Computed interface evolution of a nanobody against a DUF4426 domain-containing protein

The target is a DUF4426 domain-containing protein from a Gammaproteobacteria bacterium, and the binder is a nanobody whose residues are numbered sequentially along the chain shown.

Target sequence: MKHFVWISLLYSSQVYCQQVQNWKDYDIHYSTFSSKLIPVDVATAHNIVRAENRIIINVSIRKKEVPVSAEIRGTAFNLLSQEIELTFTEVREQQAIYYIASQIVNEKDTVSLQIFIKPKPEKDTYKLEFTRQYY

Starting nanobody sequence: QVQLVESGGGLVQAGGSLRLSCAASGFTFSLKIMAWYRQAPGKEREWVAAIAPDGSETKYADSVKGRFTISRDNAKNTVYLQMNSLKPEDTAVYYCYVKSAGPYWGQGTQVTVSA

This is the structural model for those sequences.
């Protein structure tokens, strides 16, 4: 319980820009941050590798402020034409549901992320799309 | 629907220059990585260059570094490939590429470099 609150506190402190996209009655929160910010015990519990060249991609879906589970898949595409499937792990906290994936990044690269989200009660799929630059 | 239309190919002597253009539509161009590929006769299609959505980062295949420059104009939804110091081995069909819902290719523009 307390180490799941750690993930929420990282987002609450605004260590990384957390963004929101709205679709139908859903609010889709997303962010990326260094895997080194994950506490070791949390990383071990969820098989997350903490490394200089790894980022965490986090997605959380809410409908009218209520957390919603979803089918989620995605890909990362970079400047070197590398395309990698993102594997998301569901992490449940008391009042939150998070979907977390890990991705290796290269120096002086840009990563385009395409994340397909189908909230469990929903028949349609939303495409969450954004880029991140790494120096 | 995604459309990519290449232009600017042609016949040029070795040492010469060409500038390719790719006009894009049907997606939010300013949010996408854009790339150029090429395919020589009897060879597999190979990656040539790519550029970040805001133009701030570029990557090149080793065979073209220092000779080719990728650029983009987000106001015109267009990506460019400036090809200098052309060699006969640069002879190929050049394709514009974007990963949107899936991979999308233009029809290609022929570049022929004579000795």
């Amino acid at each position: 319980m307390k180490h799941f609150v750690w993930i929420s506190l990282l987002y609450s402190s605004q260590v990384y820009c957390q963004q929101v996209q709205n679709w139908k009655d859903y609010d889709i929160h997303y962010s990326t941050f260094s895997s080194k910010l994950i506490p070791v015990d949390v990383a071990t519990a969820h098989n997350i590798v903490r490394a200089e060249n790894r980022i965490i991609i986090n997605v959380s879906i809410r409908k009218k402020e209520v957390p919603v589970s979803a089918e989620i898949r995605g890909t990362a595409f970079n400047l070197l034409s590398q395309e990698i499937e993102l594997t998301f792990t569901e992490v449940r906290e008391q009042q939150a549901i998070y979907y977390i994936a890990s991705q290796i990044v290269n120096e002086k690269d840009t990563v385009s992320l395409q994340i397909f989200i189908k909230p469990k009660p929903e028949k349609d799929t939303y495409k969450l799309e954004f880029t991140r630059q790494y120096y | 629907q995604v459309q990519l239309v290449e232009s600017g190919g042609g016949l040029v002597q070795a040492g010469g220059s060409l500038r390719l253009s790719c006009a894009a539509s049907g997606f939010t161009f300013s949010l996408k990585i854009m790339a150029w590929y090429r395919q020589a006769p009897g060879k597999e299609r190979e990656w040539v260059a790519a550029i970040a959505p805001d133009g701030s980062e570029t990557k090149y295949a080793d065979s073209v570094k220092g000779r080719f420059t990728i650029s983009r104009d987000n106001a015109k939804n267009t990506v460019y490939l400036q090809m200098n110091s052309l060699k006969p081995e640069d002879t190929a069909v050049y394709y514009c590429y974007v990963k949107s819902a899936g991979p999308y290719w233009g029809q290609g523009t022929q570049v022929t470099v004579s000795a």

Every structure and every statement about binding in this document comes from computation; none of it has been measured in an experiment.

Round 1 takes the starting design as the parent and tests Lys99→Gln in CDR3. The mutation is expected to reduce affinity sharply, so the parent stays. In the parent, Lys99 lies against the target's Phe77 and Glu83, forms a salt bridge with Glu83 and hydrogen-bonds to Gln114. With Gln99 the model no longer settles on a reliable placement of the binder, so no replacement contacts can be read. A likely reason is charge: glutamine is neutral and cannot form the salt bridge to Glu83, and it brings little nonpolar surface in exchange.

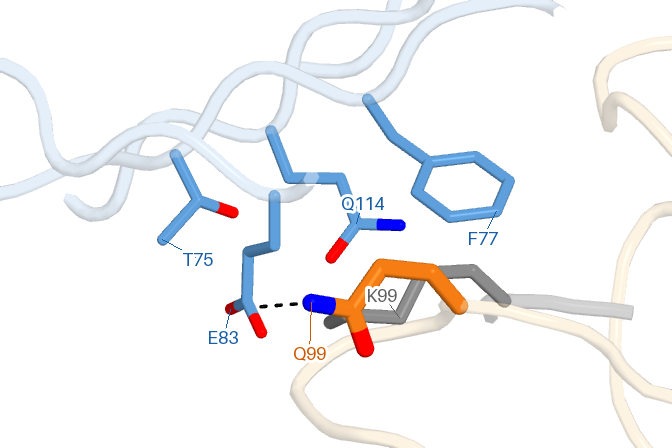
Close-up of Lys99→Gln, with the old side chain in gray, the new one in orange and the target's Thr75, Phe77, Glu83 and Gln114 in blue. Throughout, dashed lines are the polar contacts of just the one model drawn; the discussion ignores those that don't recur across predictions.

Round 2 tests Ala50→Gln in CDR2. This change is predicted to weaken binding by a wide margin, and the parent is kept. Ala50 is a small residue resting against the target's Leu79. Once glutamine takes its place, the predicted complex loses its well-defined arrangement. The side chain is both larger and more polar than alanine, which probably suits a close contact with a leucine poorly.

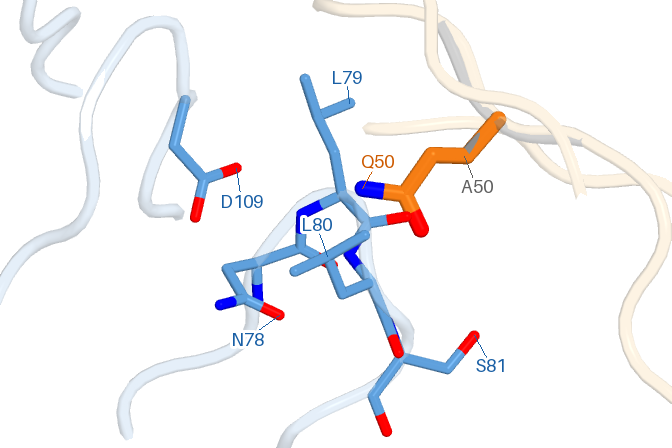
Close-up of Ala50→Gln, with the variant laid onto the earlier design's pose, near the target's Asn78, Leu79, Leu80, Ser81 and Asp109.

Round 3 combines three CDR2 mutations, Ala50→Leu/Ala52→Val/Thr58→Arg. Together they are expected to hurt badly, and none is carried forward. In the parent, Ala50 touches the target's Leu79 and Ala52 touches Thr110, while Thr58 has no lasting contact with the target. The triple variant yields no dependable pose. All three new side chains are larger than the ones they replace, so crowding is a plausible cause, but the round cannot say which mutation does the damage.

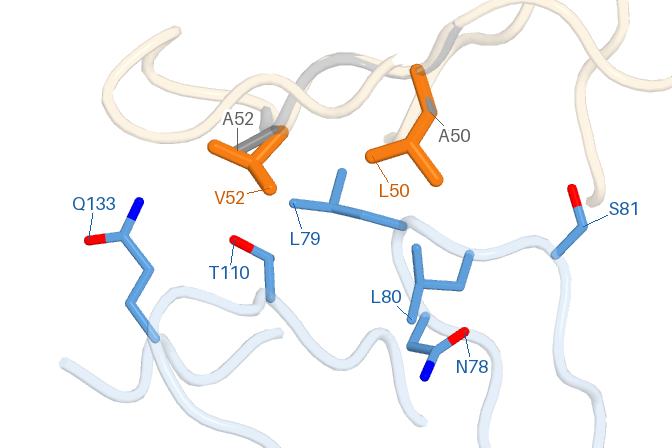
Close-up of Ala50→Leu and Ala52→Val, with the variant laid onto the earlier design's pose, near the target's Asn78, Leu79, Leu80, Ser81, Thr110 and Gln133.

Round 4 tests Ala52→Met on its own. It is predicted to weaken binding greatly, leaving the parent unchanged. Ala52 sits in CDR2 against the target's Thr110, a contact between two fairly small side chains. With methionine there, the model cannot place the binder with confidence. The longer side chain may simply need more room than this spot provides.

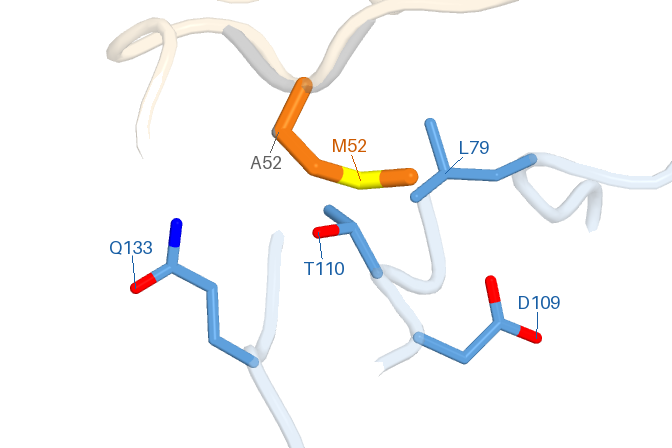
Close-up of Ala52→Met, with the variant laid onto the earlier design's pose, near the target's Leu79, Asp109, Thr110 and Gln133.

Round 5 tests Lys59→His, near the end of CDR2. A large loss of affinity is expected, and the parent keeps its lysine. Lys59 does two jobs there: its side chain lies along the target's Leu79 and Leu80, and it also hydrogen-bonds to the backbone of Lys108. The histidine variant gives no trustworthy pose in which either job can be checked. Histidine is shorter than lysine and lacks its long, flexible chain, so it probably cannot do both at once.

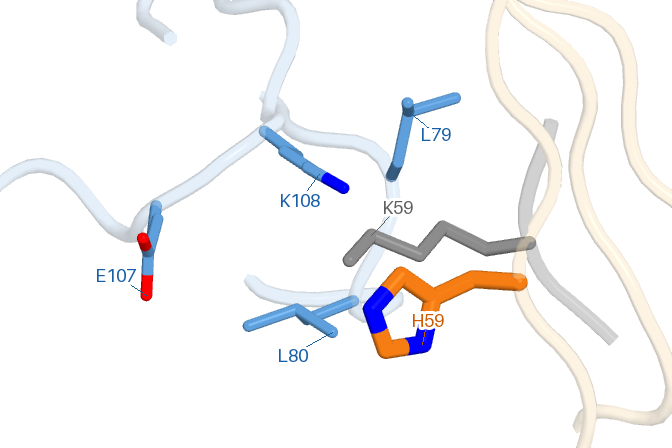
Close-up of Lys59→His near the target's Leu79, Leu80, Glu107 and Lys108.

Round 6 tests Pro53→Leu, also in CDR2. The mutation is expected to hurt severely, and it is not adopted. Pro53 contacts the target's Thr131 in the parent, whereas the leucine variant has no clearly resolved interface. That single contact does not explain so large a drop, since leucine is also nonpolar. One possibility is that the loop relies on proline's rigidity, which leucine does not supply.

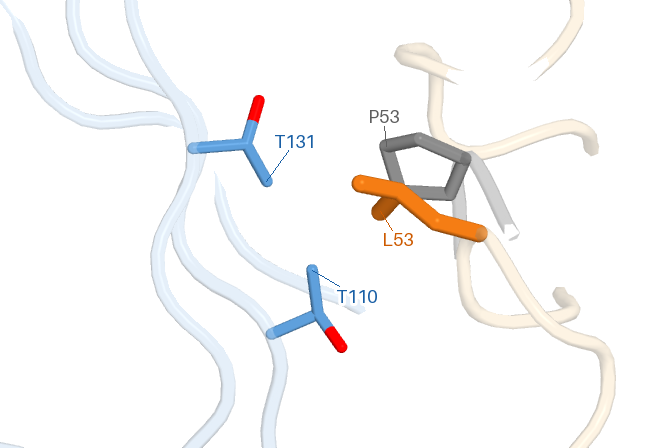
Close-up of Pro53→Leu near the target's Thr110 and Thr131.

Round 7 tests Glu57→Asn in CDR2. It is predicted to strengthen binding, and the variant becomes the new parent. Glu57 rests against the target's Lys108 but forms no salt bridge with it in the model. Asn57 instead contacts Leu79, hydrogen-bonds to the backbone of Lys108 and hydrogen-bonds to Thr110. The gain plausibly comes from exchanging a charged side chain with no partner for a compact, neutral one that can hydrogen-bond.

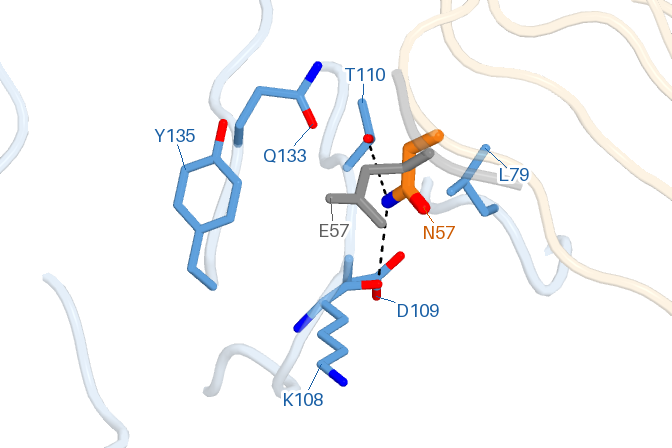
Close-up of Glu57→Asn near the target's Leu79, Lys108, Asp109, Thr110, Gln133 and Tyr135.

Round 8 tests Ala101→Asp in CDR3, on the parent that now carries Asn57. This mutation is expected to enhance affinity, and it too is carried forward. Its own contacts do not show why: neither Ala101 nor Asp101 has a steady contact with the target. The recorded changes lie elsewhere in the binder, where Trp47 now rests against the target's Leu79 and Lys59 gains a hydrogen bond to the backbone of Glu107. How an aspartate at position 101 would bring these about remains unclear.

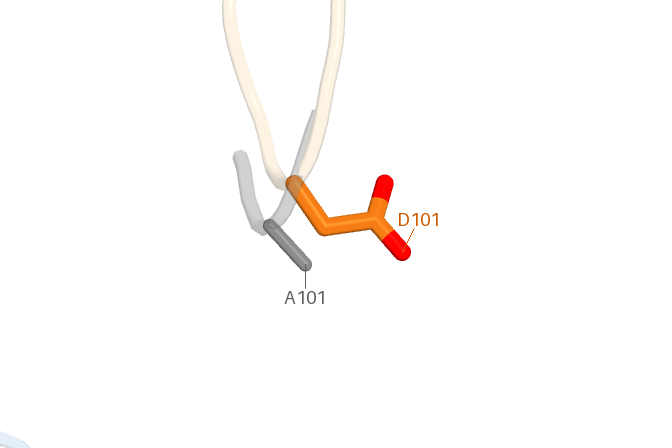
Close-up of Ala101→Asp, with no target residue close enough to be drawn.

Round 9 tests Pro53→Ile on the parent with Asn57 and Asp101. Binding is predicted to weaken drastically, so Pro53 remains. The parent's proline touches the target's Thr131, and the isoleucine variant has no reliably predicted pose. As with leucine at this position, nonpolar character alone does not appear to be enough, which again fits a need for proline's restricted backbone, though the contacts do not prove it.

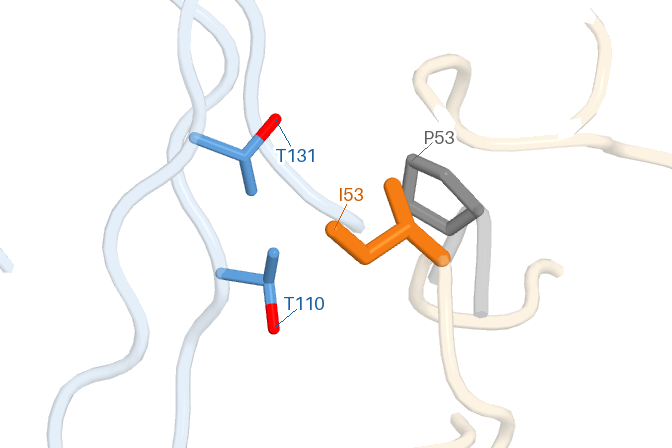
Close-up of Pro53→Ile near the target's Thr110 and Thr131.

Round 10 tests Lys59→Phe. A steep loss is expected, and the parent is retained. In this parent Lys59 lies against the target's Leu79, Leu80 and Asp109 and hydrogen-bonds to the backbone of both Glu107 and Lys108. The phenylalanine variant leaves the model without a settled interface. Phenylalanine has ample nonpolar surface for the leucines, but its side chain can neither hydrogen-bond in this way nor carry a charge, and that is the likely shortfall.

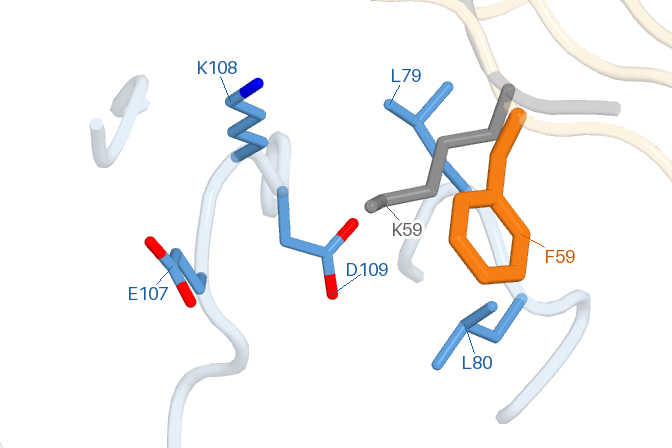
Close-up of Lys59→Phe near the target's Leu79, Leu80, Glu107, Lys108 and Asp109.

Round 11 tests Ser56→Ala in CDR2. It is expected to reduce affinity, and the parent stands. Ser56 hydrogen-bonds to the target's Gln133, while Ala56 makes only marginal contact with that residue. Some compensation appears: Asp54 picks up a hydrogen bond to Gln133, and Asn57 one to the backbone of Asp109. Against this, Ile33 loses its contact with Ser112, Trp47 its contact with Leu79 and Pro53 its contact with Thr131. Removing the serine's hydroxyl group, and with it a hydrogen bond, probably contributes to the loss.

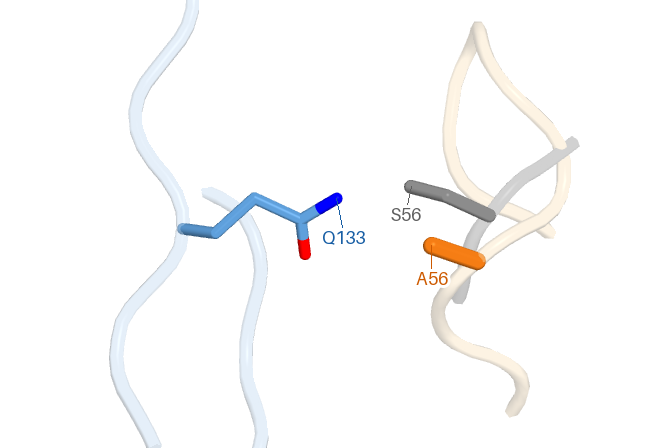
Close-up of Ser56→Ala near the target's Gln133.

Round 12 combines Asp54→Gly/Lys59→Arg in CDR2 with Lys99→Tyr in CDR3. The set is predicted to weaken binding heavily, and all three residues revert. In the parent, Asp54 is only loosely in touch with the target's Gln133. Lys59 makes the leucine, Asp109 and backbone contacts described above, and Lys99 lies against Phe77 and Glu83 while pairing its charge with Glu83. No interface is confidently predicted for the variant. Tyrosine cannot keep the salt bridge, which may matter, but the three effects cannot be separated.

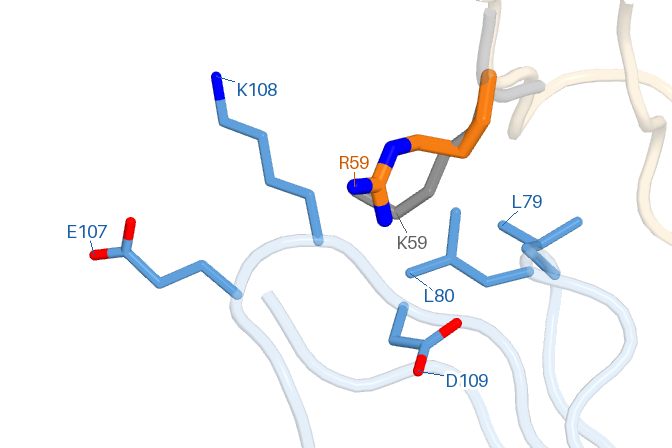
Close-up of Lys59→Arg near the target's Leu79, Leu80, Glu107, Lys108 and Asp109.

Round 13 combines three neighboring CDR1 mutations, Leu31→His/Lys32→His/Ile33→Phe. They are expected to hurt strongly as a group, and the parent is unchanged. Leu31 has slight contact with the target's Ser112 and Glu129. Lys32 forms a salt bridge with Glu129 despite sitting close to the like-charged Lys127, and Ile33 rests against Phe77, Asn78, Leu79 and Ser112. The model finds no stable placement for the variant. A weakened charge pairing with Glu129 is one possible cause, since histidine is often neutral, but the individual contributions stay unknown.

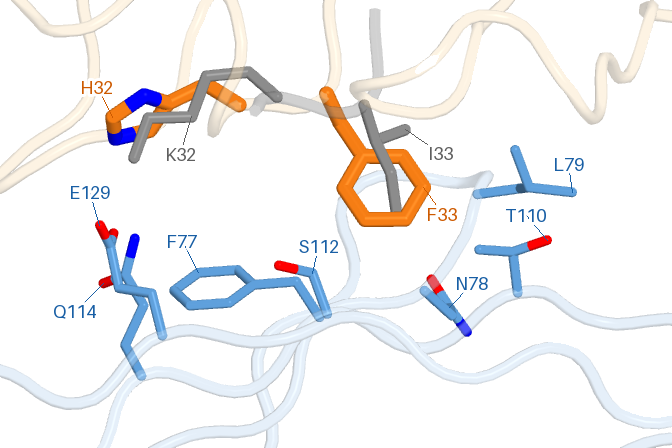
Close-up of Lys32→His and Ile33→Phe near the target's Phe77, Asn78, Leu79, Thr110, Ser112, Gln114 and Glu129.

Round 14 combines Ile33→Asn in CDR1, Asp54→Asn in CDR2 and Tyr97→Phe in CDR3. Together they are predicted to weaken binding, though the pose can still be read, and none is kept. Asn33 hydrogen-bonds to the backbone of the target's Phe77, Asn78 and Thr110 but retains only Leu79 among Ile33's earlier packing partners. Asn54 gains a hydrogen bond to Gln133. Phe97 moves from Phe77 to Ser81, and the hydrogen bonds from Tyr37 to Ser81 and from Trp47 to the backbone of Leu79 disappear. Leu31 makes new contacts with Ser112, Glu129 and Thr131. The added hydrogen bonds evidently do not offset the losses in the prediction, and no single mutation can be blamed.

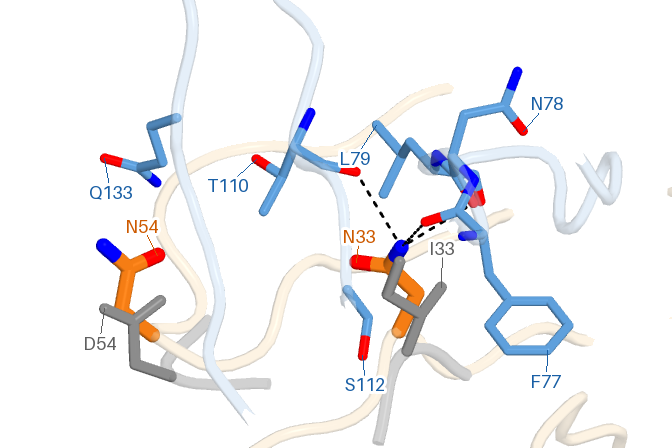
Close-up of Ile33→Asn and Asp54→Asn near the target's Phe77, Asn78, Leu79, Thr110, Ser112 and Gln133.

Round 15 combines Ala50→Ile/Asn57→Met in CDR2 with Tyr97→Arg in CDR3. The combination is expected to reduce affinity, and the parent holds. Ile50 still contacts the target's Leu79. Met57 touches Leu79, Lys108, Asp109 and Tyr135 but gives up both of Asn57's hydrogen bonds, and Arg97 loses the contact with Phe77 without finding a steady one. Tyr37 and Trp47 also lose their hydrogen bonds to Ser81 and the Leu79 backbone. Losing polar contacts at 57 and an aromatic residue at 97 are both plausible causes, but the round does not divide the blame.

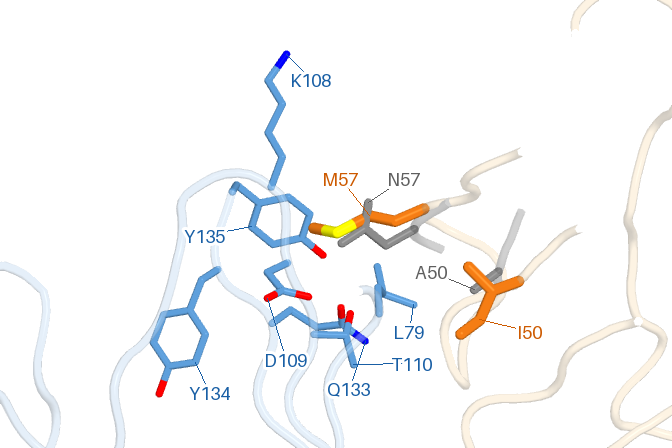
Close-up of Ala50→Ile and Asn57→Met near the target's Leu79, Lys108, Asp109, Thr110, Gln133, Tyr134 and Tyr135.

Round 16 combines Leu31→Asn in CDR1 with Lys99→Trp/Ser100→Asp in CDR3. The trio is predicted to strengthen binding and is adopted whole. Asn31 remains a peripheral contact, as Leu31 was. Trp99 gives up the salt bridge to the target's Glu83 but covers Thr75, Phe77 and Glu83. Ser100 barely reaches Gln114, whereas Asp100 hydrogen-bonds to it and forms a salt bridge with Lys127, at the cost of lying near the like-charged Glu129. Asp101, already in the parent, now pairs with Arg73, contacts Phe116 and hydrogen-bonds to Gln114 through its backbone. Lys59 loses its hydrogen bond to the Glu107 backbone. Aromatic surface and new charge pairs probably both help, but their shares cannot be separated.

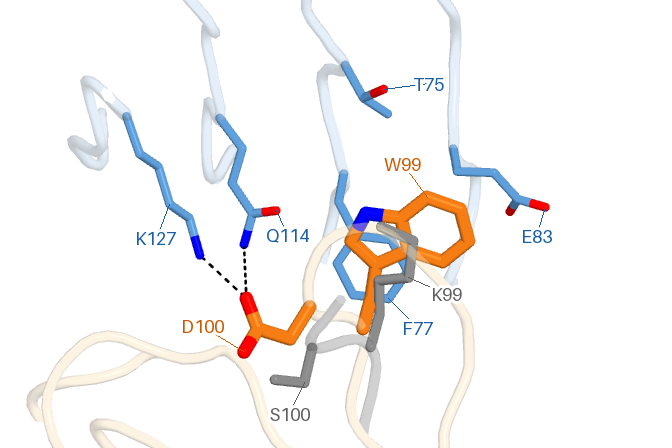
Close-up of Lys99→Trp and Ser100→Asp near the target's Thr75, Phe77, Glu83, Gln114 and Lys127.

The variant from round 16 is the best design overall. It carries Leu31→Asn, Glu57→Asn, Lys99→Trp, Ser100→Asp and Ala101→Asp, and is predicted to bind far more strongly than the starting design, with a confidently modelled interface.

Final nanobody sequence: QVQLVESGGGLVQAGGSLRLSCAASGFTFSNKIMAWYRQAPGKEREWVAAIAPDGSNTKYADSVKGRFTISRDNAKNTVYLQMNSLKPEDTAVYYCYVWDDGPYWGQGTQVTVSA

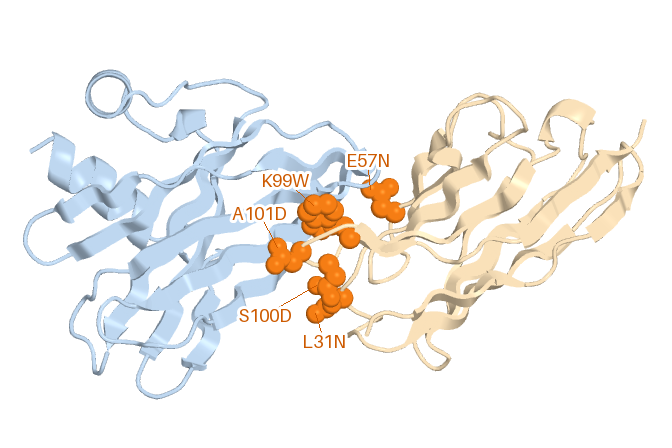
The whole final complex, with the target in pale blue, the binder in pale orange and the side chains that differ from the start as orange spheres.

Taken together, the predictions favor a binder that fits closely around the target's Leu79, hydrogen-bonds along its 107–110 stretch and places aromatic and acidic groups from CDR3 on the neighboring strands. In CDR2, positions 50 and 52 favor alanine: Gln50 and Met52 each fail alone, while larger nonpolar residues there appear only in losing combinations. Position 53 favors proline over leucine or isoleucine. Position 56 favors serine, which can hydrogen-bond to Gln133, and position 57 favors asparagine over glutamate. Position 59 favors lysine, whose long chain and charged end serve the leucines and the backbone together; histidine and phenylalanine each fail alone, and arginine fails only within a group.

In CDR1, keeping Lys32 near Glu129 and a nonpolar Ile33 is the cautious choice, because their replacements were tried only in losing sets. In CDR3, Tyr97 is likewise best left alone. Position 99 accepts lysine, or tryptophan alongside Asp100 and Asn31, but not glutamine by itself; tyrosine there is untested on its own. Acidic residues at 100 and 101 suit the target's Lys127 and Arg73, although Asp101 is already predicted to help before its contact with Arg73 appears. What to avoid is extra bulk at the small CDR2 positions, loss of proline at 53, and any exchange at 59 that gives up either reach or hydrogen bonding.